The target is a DUF1851 domain-containing protein from Pseudomonas.

Target sequence: MDVIQAIRESWGWVGIDPIEVVGFTGFGNLMIKDGQARYWRLCPETLSCEMIAQTREALDEISKDQAFLRGWYLQPMAEQAEKMLGPLAPGEVYHFVISPVLGGEYDMSNVRCINHVEQIRFCGDLALQIRDLPDGATVRLRVVD

Starting minibinder: SKEKIRLEFEATTGDETLSMYVELERTDDPDEYNVRLVLEIERPDGTRDEFTSDYTVRDRREQ

Here is the predicted structure of the unmutated complex.
């Protein structure tokens, strides 16, 4: 399955022209180089795909920022996920089943393994649907049967 | 036998109403679940949109 094709098809609406994936992490964050050698971060957790650097040099500077690295790795959750779900199989990432944007908990009850291409497609299609939602939505979860 | 878990939530912000549920249904593979997400959005002009997505996840934790 083609990661670049999934990004183009499900996230192209943000304006990305994806050419190369230059890195990814256990919860599926991707660093993507576009056709103009600019760098984008695709984040399943926050349902976002944004250009973060116009050059490799600028990307290298951003990669030194601790706040960026915390959001990039999600290390505490990734460590918990590996302990509870085991190491990722090839092509898998950890995935929040109920998106945190929509009120999903940062908690292992809300984490499973998913094929990374499937995550990219799902998150892009969902992000498109909710792109105009204002912050501060009131969320109520109810478990049924 | 199949296992289903349904989570529902509802959000209302200024001009839009959002409701969603997620169902997980175990397949014949012991660690695999089908996930169905249904999202319904009522927009300010009164139109309603529905988004449905189906994908699979795996849960290998011991019970």
């Amino acid at each position: 399955m083609d990661v670049i094709q999934a990004i183009r098809e499900s996230w192209g609406w943000v304006g990305i022209d994806p050419i190369e994936v230059v890195g990814f992490t256990g919860f599926g964050n991707l660093m993507i180089k576009d056709g103009q050698a600019r760098y984008w971060r695709l984040c399943p957790e926050t349902l976002s795909c944004e250009m973060i650097a116009q050059t490799r040099e600028a990307l290298d500077e951003i990669s030194k920022d601790q706040a960026f690295l915390r959001g990039w790795y999600l290390q505490p959750m990734a460590e918990q996920a590996e302990k509870m779900l085991g190491p990722l199989a090839p092509g898998e990432v950890y995935h929040f089943v109920i998106s945190p944007v929509l009120g999903g908990e940062y908690d292992m009850s809300n984490v499973r393994c998913i094929n990374h291409v499937e995550q990219i497609r799902f998150c892009g299609d969902l992000a498109l649907q909710i792109r105009d939602l204002p912050d501060g939505a009131t969320v109520r979860l109810r478990v049924v049967d | 036998s199949k296992e289903k878990i349904r989570l529902e939530f509802e959000a209302t912000t200024g001009d839009e109403t959002l409701s969603m549920y997620v169902e997980l249904e175990r397949t014949d593979d012991p660690d695999e679940y089908n996930v169905r997400l249904v999202l319904e959005i009522e927009r300010p002009d009164g139109t309603r949109d529905e988004f449905t997505s189906d994908y699979t996840v795996r849960d290998r934790r011991e019970q």

All structures and effects on binding described here come from computation, and none has been measured.

## Position 58

Problem: What happens when binder arginine 58 is changed to leucine?

Solution: Predicted binding is weaker. Both residues make the same backbone hydrogen bond with target Cys113, so the contacts do not explain the loss. The starting design remains the parent.

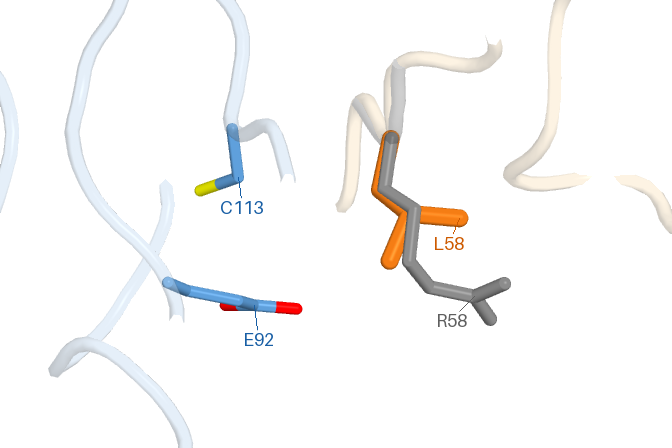
Arginine 58 to leucine near target Glu92 and Cys113, with the old side chain gray, the new one orange and target residues blue. Only one of the repeated predictions is pictured each time, with dashes for its possible hydrogen bonds; the discussion ignores those that don't recur across predictions.

## Position 6

Problem: How does arginine 6 to tyrosine affect the binder's first strand?

Solution: The substitution is predicted to be neutral and is not kept. Tyrosine preserves both the backbone hydrogen bond and the packing with target Val144, neither of which needs a charge.

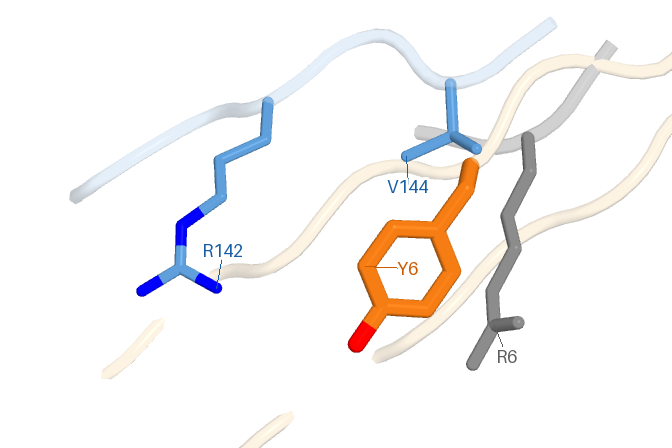
Arginine 6 to tyrosine beside target Arg142 and Val144.

## Positions 56 and 61

Problem: What follows from changing both threonine 56 and arginine 61 to histidine?

Solution: The mutant scores below the parent and is dropped. His56 still hydrogen-bonds to target Glu118, but His61 gives up arginine's packing on target Met84 and Leu85 and its hydrogen bonds to the Met108 and Val111 backbone. Binder Asp59 also loses its salt bridge to target Arg112. Position 61 is the likelier cause, though the pair is not separated.

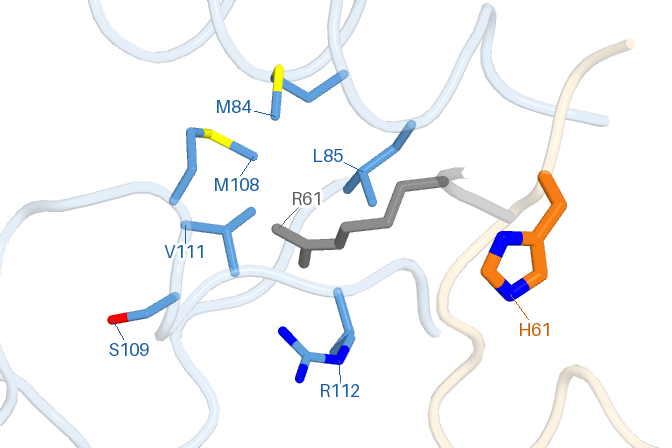
Arginine 61 to histidine near target Met84, Leu85, Met108 and Val111.

## Position 37

Problem: What does leucine 37 to tyrosine do in the binder's third strand?

Solution: Predicted affinity is about the same, and the parent stays. Tyrosine still rests on target Phe122 and adds hydrogen bonds to the backbone of Val97 and Ser99. Burying a hydroxyl has a cost, which may cancel their benefit.

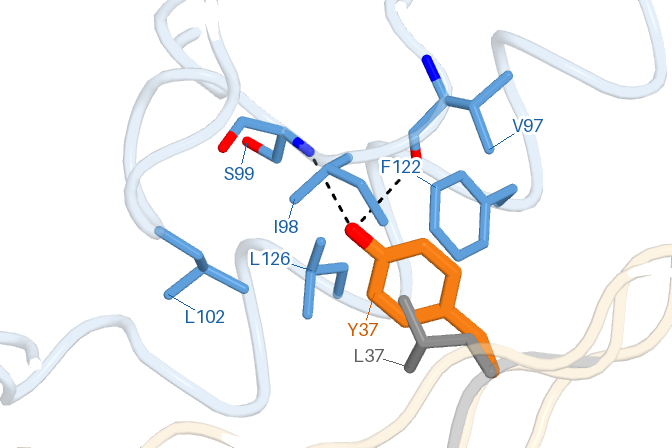
Leucine 37 to tyrosine among target Val97, Ser99 and Phe122.

## Position 16

Problem: How does the binder fare with glutamate 16 to threonine, in its second strand?

Solution: Predicted binding is stronger, and this mutant becomes the parent. Glutamate only grazes target Leu133 and threonine has no steady contact, so the gain may be indirect. Binder Thr13 now meets Leu133, and binder Arg43 bonds to the target's Gln129 backbone and Asp132, although binder Glu10 loses its backbone pairing with target Arg140. Removing a negative charge near Asp132 may help.

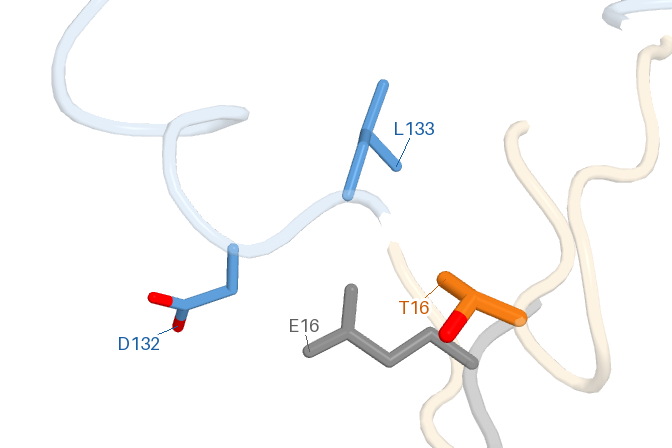
Glutamate 16 to threonine near target Asp132 and Leu133.

## Position 61

Problem: What is the effect of arginine 61 to leucine, in the binder's tail?

Solution: Predicted affinity decreases sharply, so the parent is retained. Leucine still packs against target Met84 and Leu85 but cannot donate hydrogen bonds to the Met108 and Val111 backbone. Those bonds appear to be worth more than relief from the like charge of target Arg112.

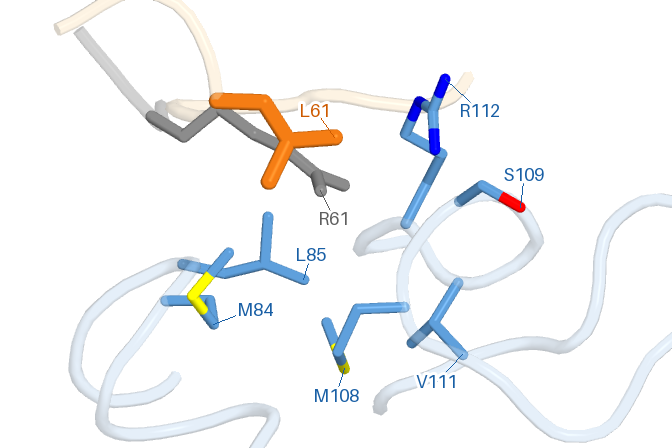
Arginine 61 to leucine near target Met84, Leu85, Met108, Val111 and Arg112.

## Position 11

Problem: What comes of alanine 11 to glutamine in the first strand?

Solution: The mutant scores level with the parent and is set aside. Glutamine trades alanine's contact with target Val139 for packing on Ala137 and a hydrogen bond to the Thr138 backbone. The binder also loses contacts from Thr13 to target Leu133 and from Arg43 to target Asp132, so gains and losses may balance.

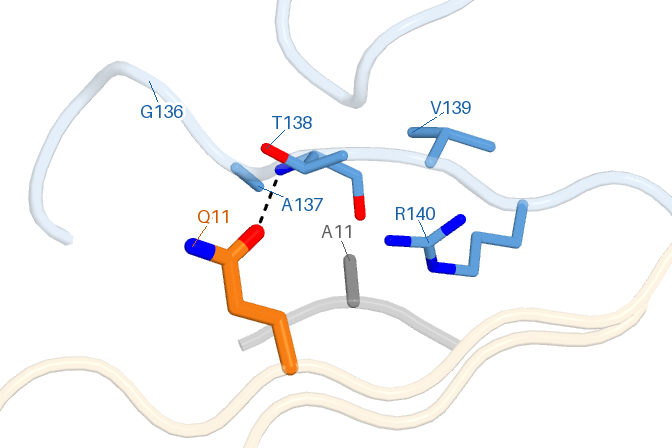
Alanine 11 to glutamine beside target Ala137, Thr138 and Val139.

## Position 61 again

Problem: How does arginine 61 to asparagine compare with the parent?

Solution: Predicted binding is much weaker, and the mutant is discarded. Asparagine sits differently, bonding to the backbone of target Leu85 and Pro87 and touching Cys113, while binder Arg43 loses its target bonds. Like histidine and leucine, it misses target Met108 and Val111, suggesting that this site needs arginine's reach as well as its hydrogen-bond donors.

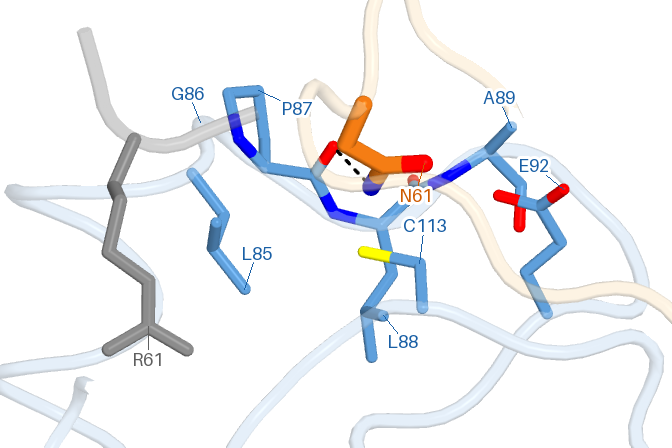
Arginine 61 to asparagine, with the old binder laid onto the new pose, near target Leu85, Pro87 and Cys113.

## Positions 43 and 60

Problem: What happens with arginine 43 to lysine plus arginine 60 to tryptophan?

Solution: The pair is predicted to be strongly deleterious and is not adopted. Lys43 keeps the charge but not the bonds to target Gln129 and Asp132. Trp60 exchanges a salt bridge with target Glu92 for packing on Leu85, while binder Arg61 loses hold of target Leu85 and Met108. The bulky ring may crowd its neighbor, but either substitution could be responsible.

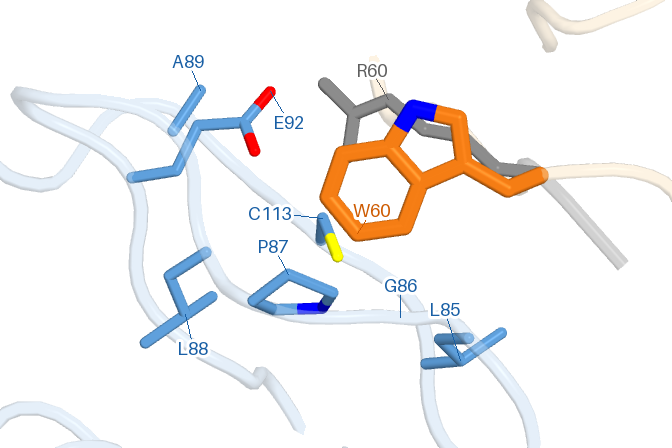
Arginine 60 to tryptophan near target Leu85 and Glu92.

## Positions 13 and 49

Problem: What do threonine 13 to alanine and aspartate 49 to threonine do together?

Solution: Predicted affinity increases, making this mutant the new parent. Thr13 packs on target Leu133, and Ala13 contacts Pro134 as well, so a small nonpolar side chain may suit this spot. Position 49, in the fourth strand, has no steady target contact either way, yet losing its charge could contribute.

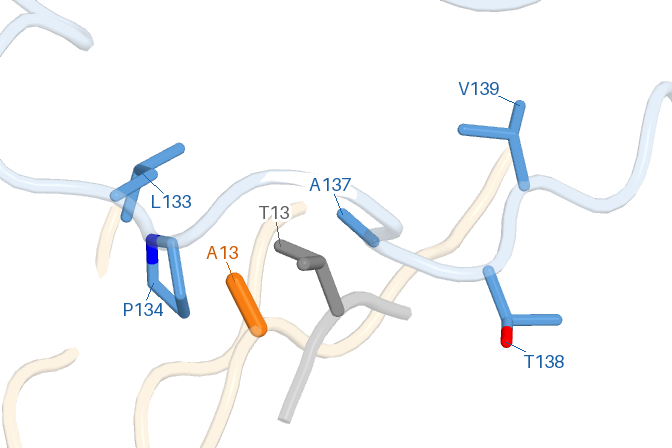
Threonine 13 to alanine beside target Leu133, Pro134 and Ala137.

## Position 60

Problem: How does the binder's tail respond to arginine 60 to proline?

Solution: Predicted binding barely changes, and the parent stands. Proline lies against target Leu85 and forfeits the Glu92 salt bridge, but binder Arg58 takes over that bridge, which may compensate.

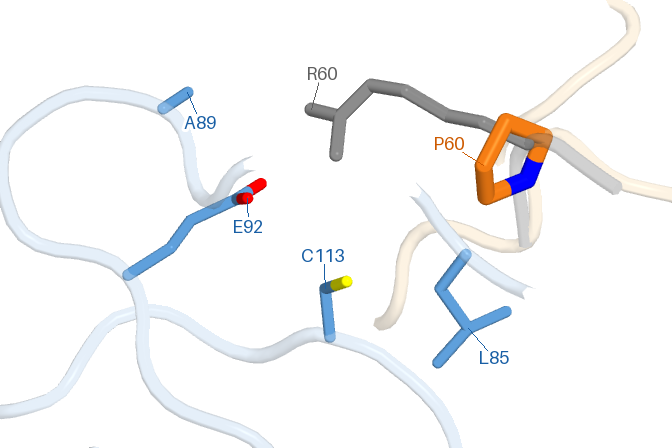
Arginine 60 to proline near target Leu85 and Glu92.

## Position 51

Problem: What does phenylalanine 51 to serine do in the fourth strand?

Solution: This mutant scores far below the parent and is dropped. The ring covers target Asp125, Leu126 and Gln129 along a helix, whereas serine merely brushes Gln129. The lost packing probably explains the fall.

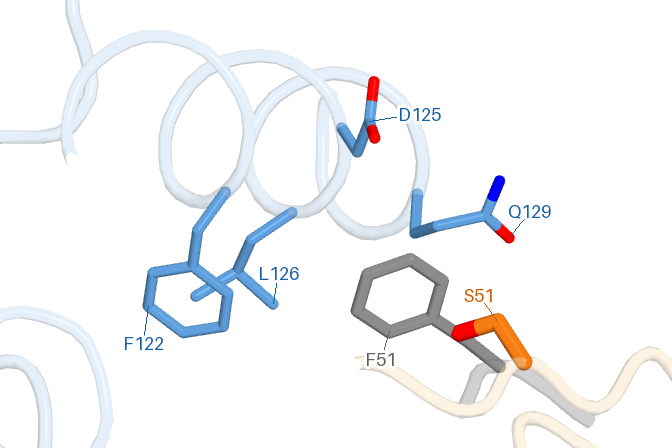
Phenylalanine 51 to serine facing target Asp125, Leu126 and Gln129.

## Positions 13 and 39

Problem: What results from alanine 13 to glutamate with leucine 39 to valine?

Solution: Predicted affinity decreases steeply, and neither is kept. Glu13 retains target Pro134 but leaves Leu133, and Val39 shrinks an already faint contact with the target helix to Leu126 alone. Binder Thr16 and Ile41 also lose their packing. A charge beside a nonpolar patch and a smaller side chain at 39 could each hurt.

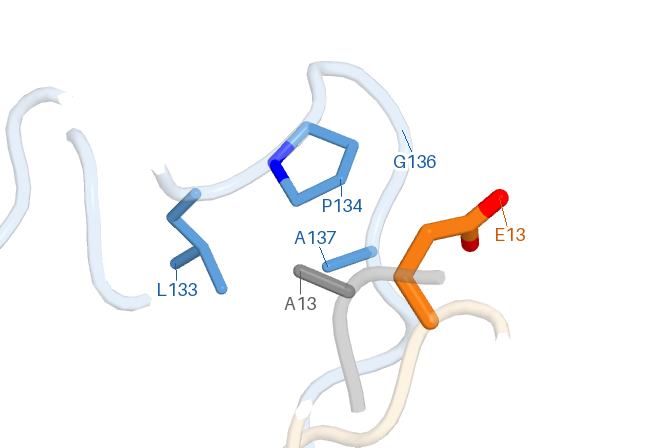
Alanine 13 to glutamate near target Leu133 and Pro134.

## Position 24

Problem: What is the effect of leucine 24 to glutamate in the second strand?

Solution: It is predicted to be neutral, so the parent is unchanged. Packing on target Val97 gives way to a salt bridge with Arg112, apparently an even trade.

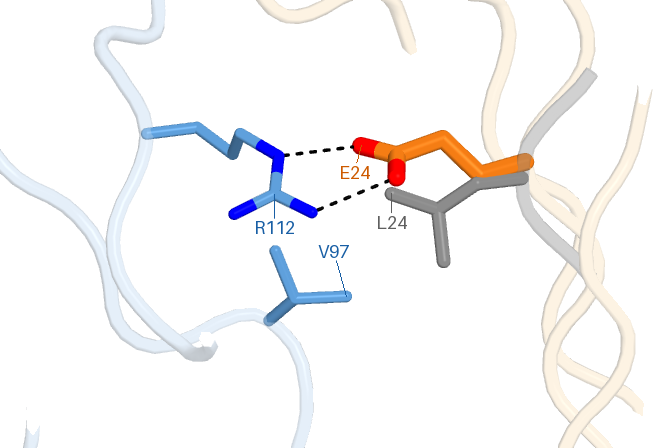
Leucine 24 to glutamate near target Val97 and Arg112.

## Position 11 again

Problem: How does alanine 11 to leucine fare?

Solution: The substitution is predicted to be beneficial and is carried forward. Leucine keeps alanine's contact with target Val139 and extends to Leu102. It probably fills a hydrophobic space that alanine is too short for and glutamine too polar to exploit.

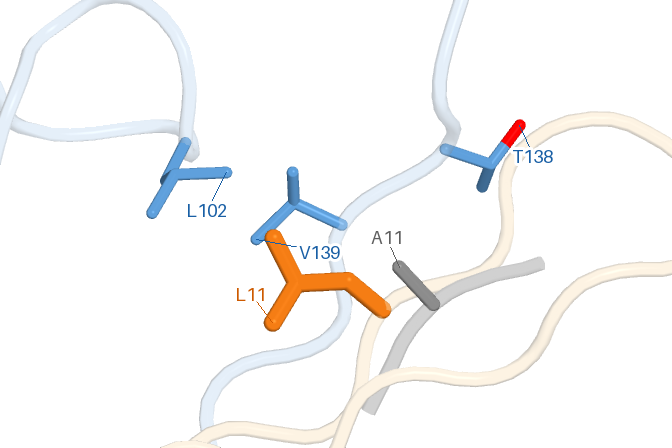
Alanine 11 to leucine beside target Leu102 and Val139.

## Positions 11 and 39

Problem: What follows from leucine 11 to phenylalanine with leucine 39 to isoleucine?

Solution: Predicted binding is weaker, and the parent is kept. Phe11 adds target Leu133 and Ala137 to its contacts, but binder Leu18 loses Leu133, perhaps displaced by the ring. Ile39, like leucine, touches the target only lightly, and its share of the loss is unknown.

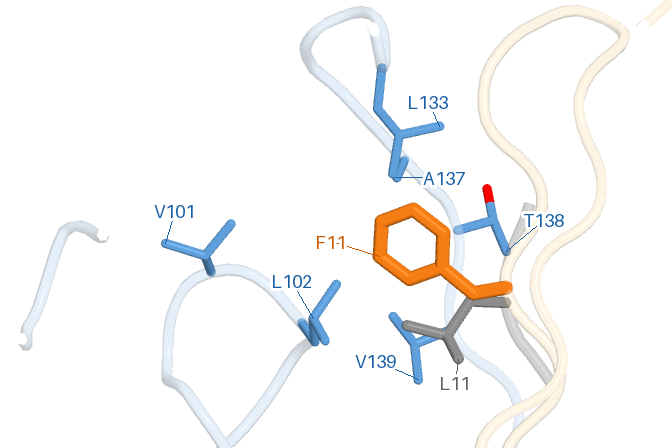
Leucine 11 to phenylalanine among target Leu102, Leu133, Ala137 and Val139.

## What the target wants

The best design carries alanine 11 to leucine, threonine 13 to alanine, glutamate 16 to threonine and aspartate 49 to threonine, and its predicted binding is much stronger than the starting design's.

Final sequence: SKEKIRLEFELTAGDTTLSMYVELERTDDPDEYNVRLVLEIERPDGTRTEFTSDYTVRDRREQ

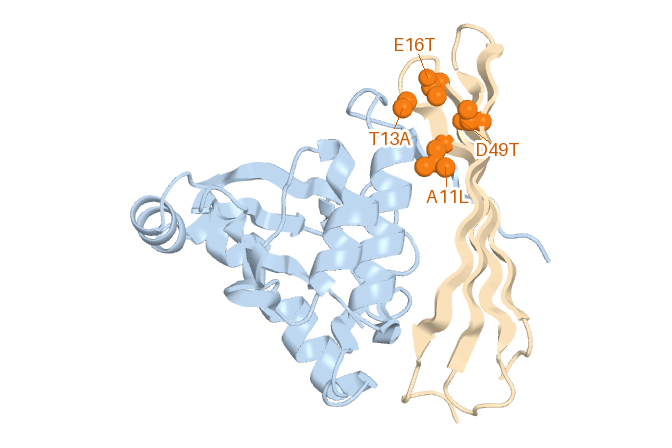
The final complex, with the target pale blue, the binder pale orange and side chains that differ from the start as orange spheres.

The predictions favor a binder that pairs backbones with the target at both edges: Glu8, Glu10 and Thr12 with target Arg142, Arg140 and Thr138, and Arg58 with target Cys113. Between them, binder Phe9, Leu18, Met20, Val22, Leu37 and Tyr55 cover a largely hydrophobic surface, though only position 37 among these is tested.

The clearest preferences are a large ring at binder position 51 against the target helix, arginine at 61 to reach the target's Met108 and Val111 backbone, and a medium aliphatic side chain at 11 against target Leu102 and Val139. Small, uncharged residues appear to suit binder positions 13 and 16 near target Leu133, while 6, 24 and 37 tolerate the changes tried, as does 60 with proline.

The predictions argue against shrinking Phe51, replacing Arg61 or putting leucine at 58. Glutamate at 13, phenylalanine at 11, lysine at 43, tryptophan at 60 and branching at the beta carbon of 39 also merit caution, although each appears only alongside another substitution.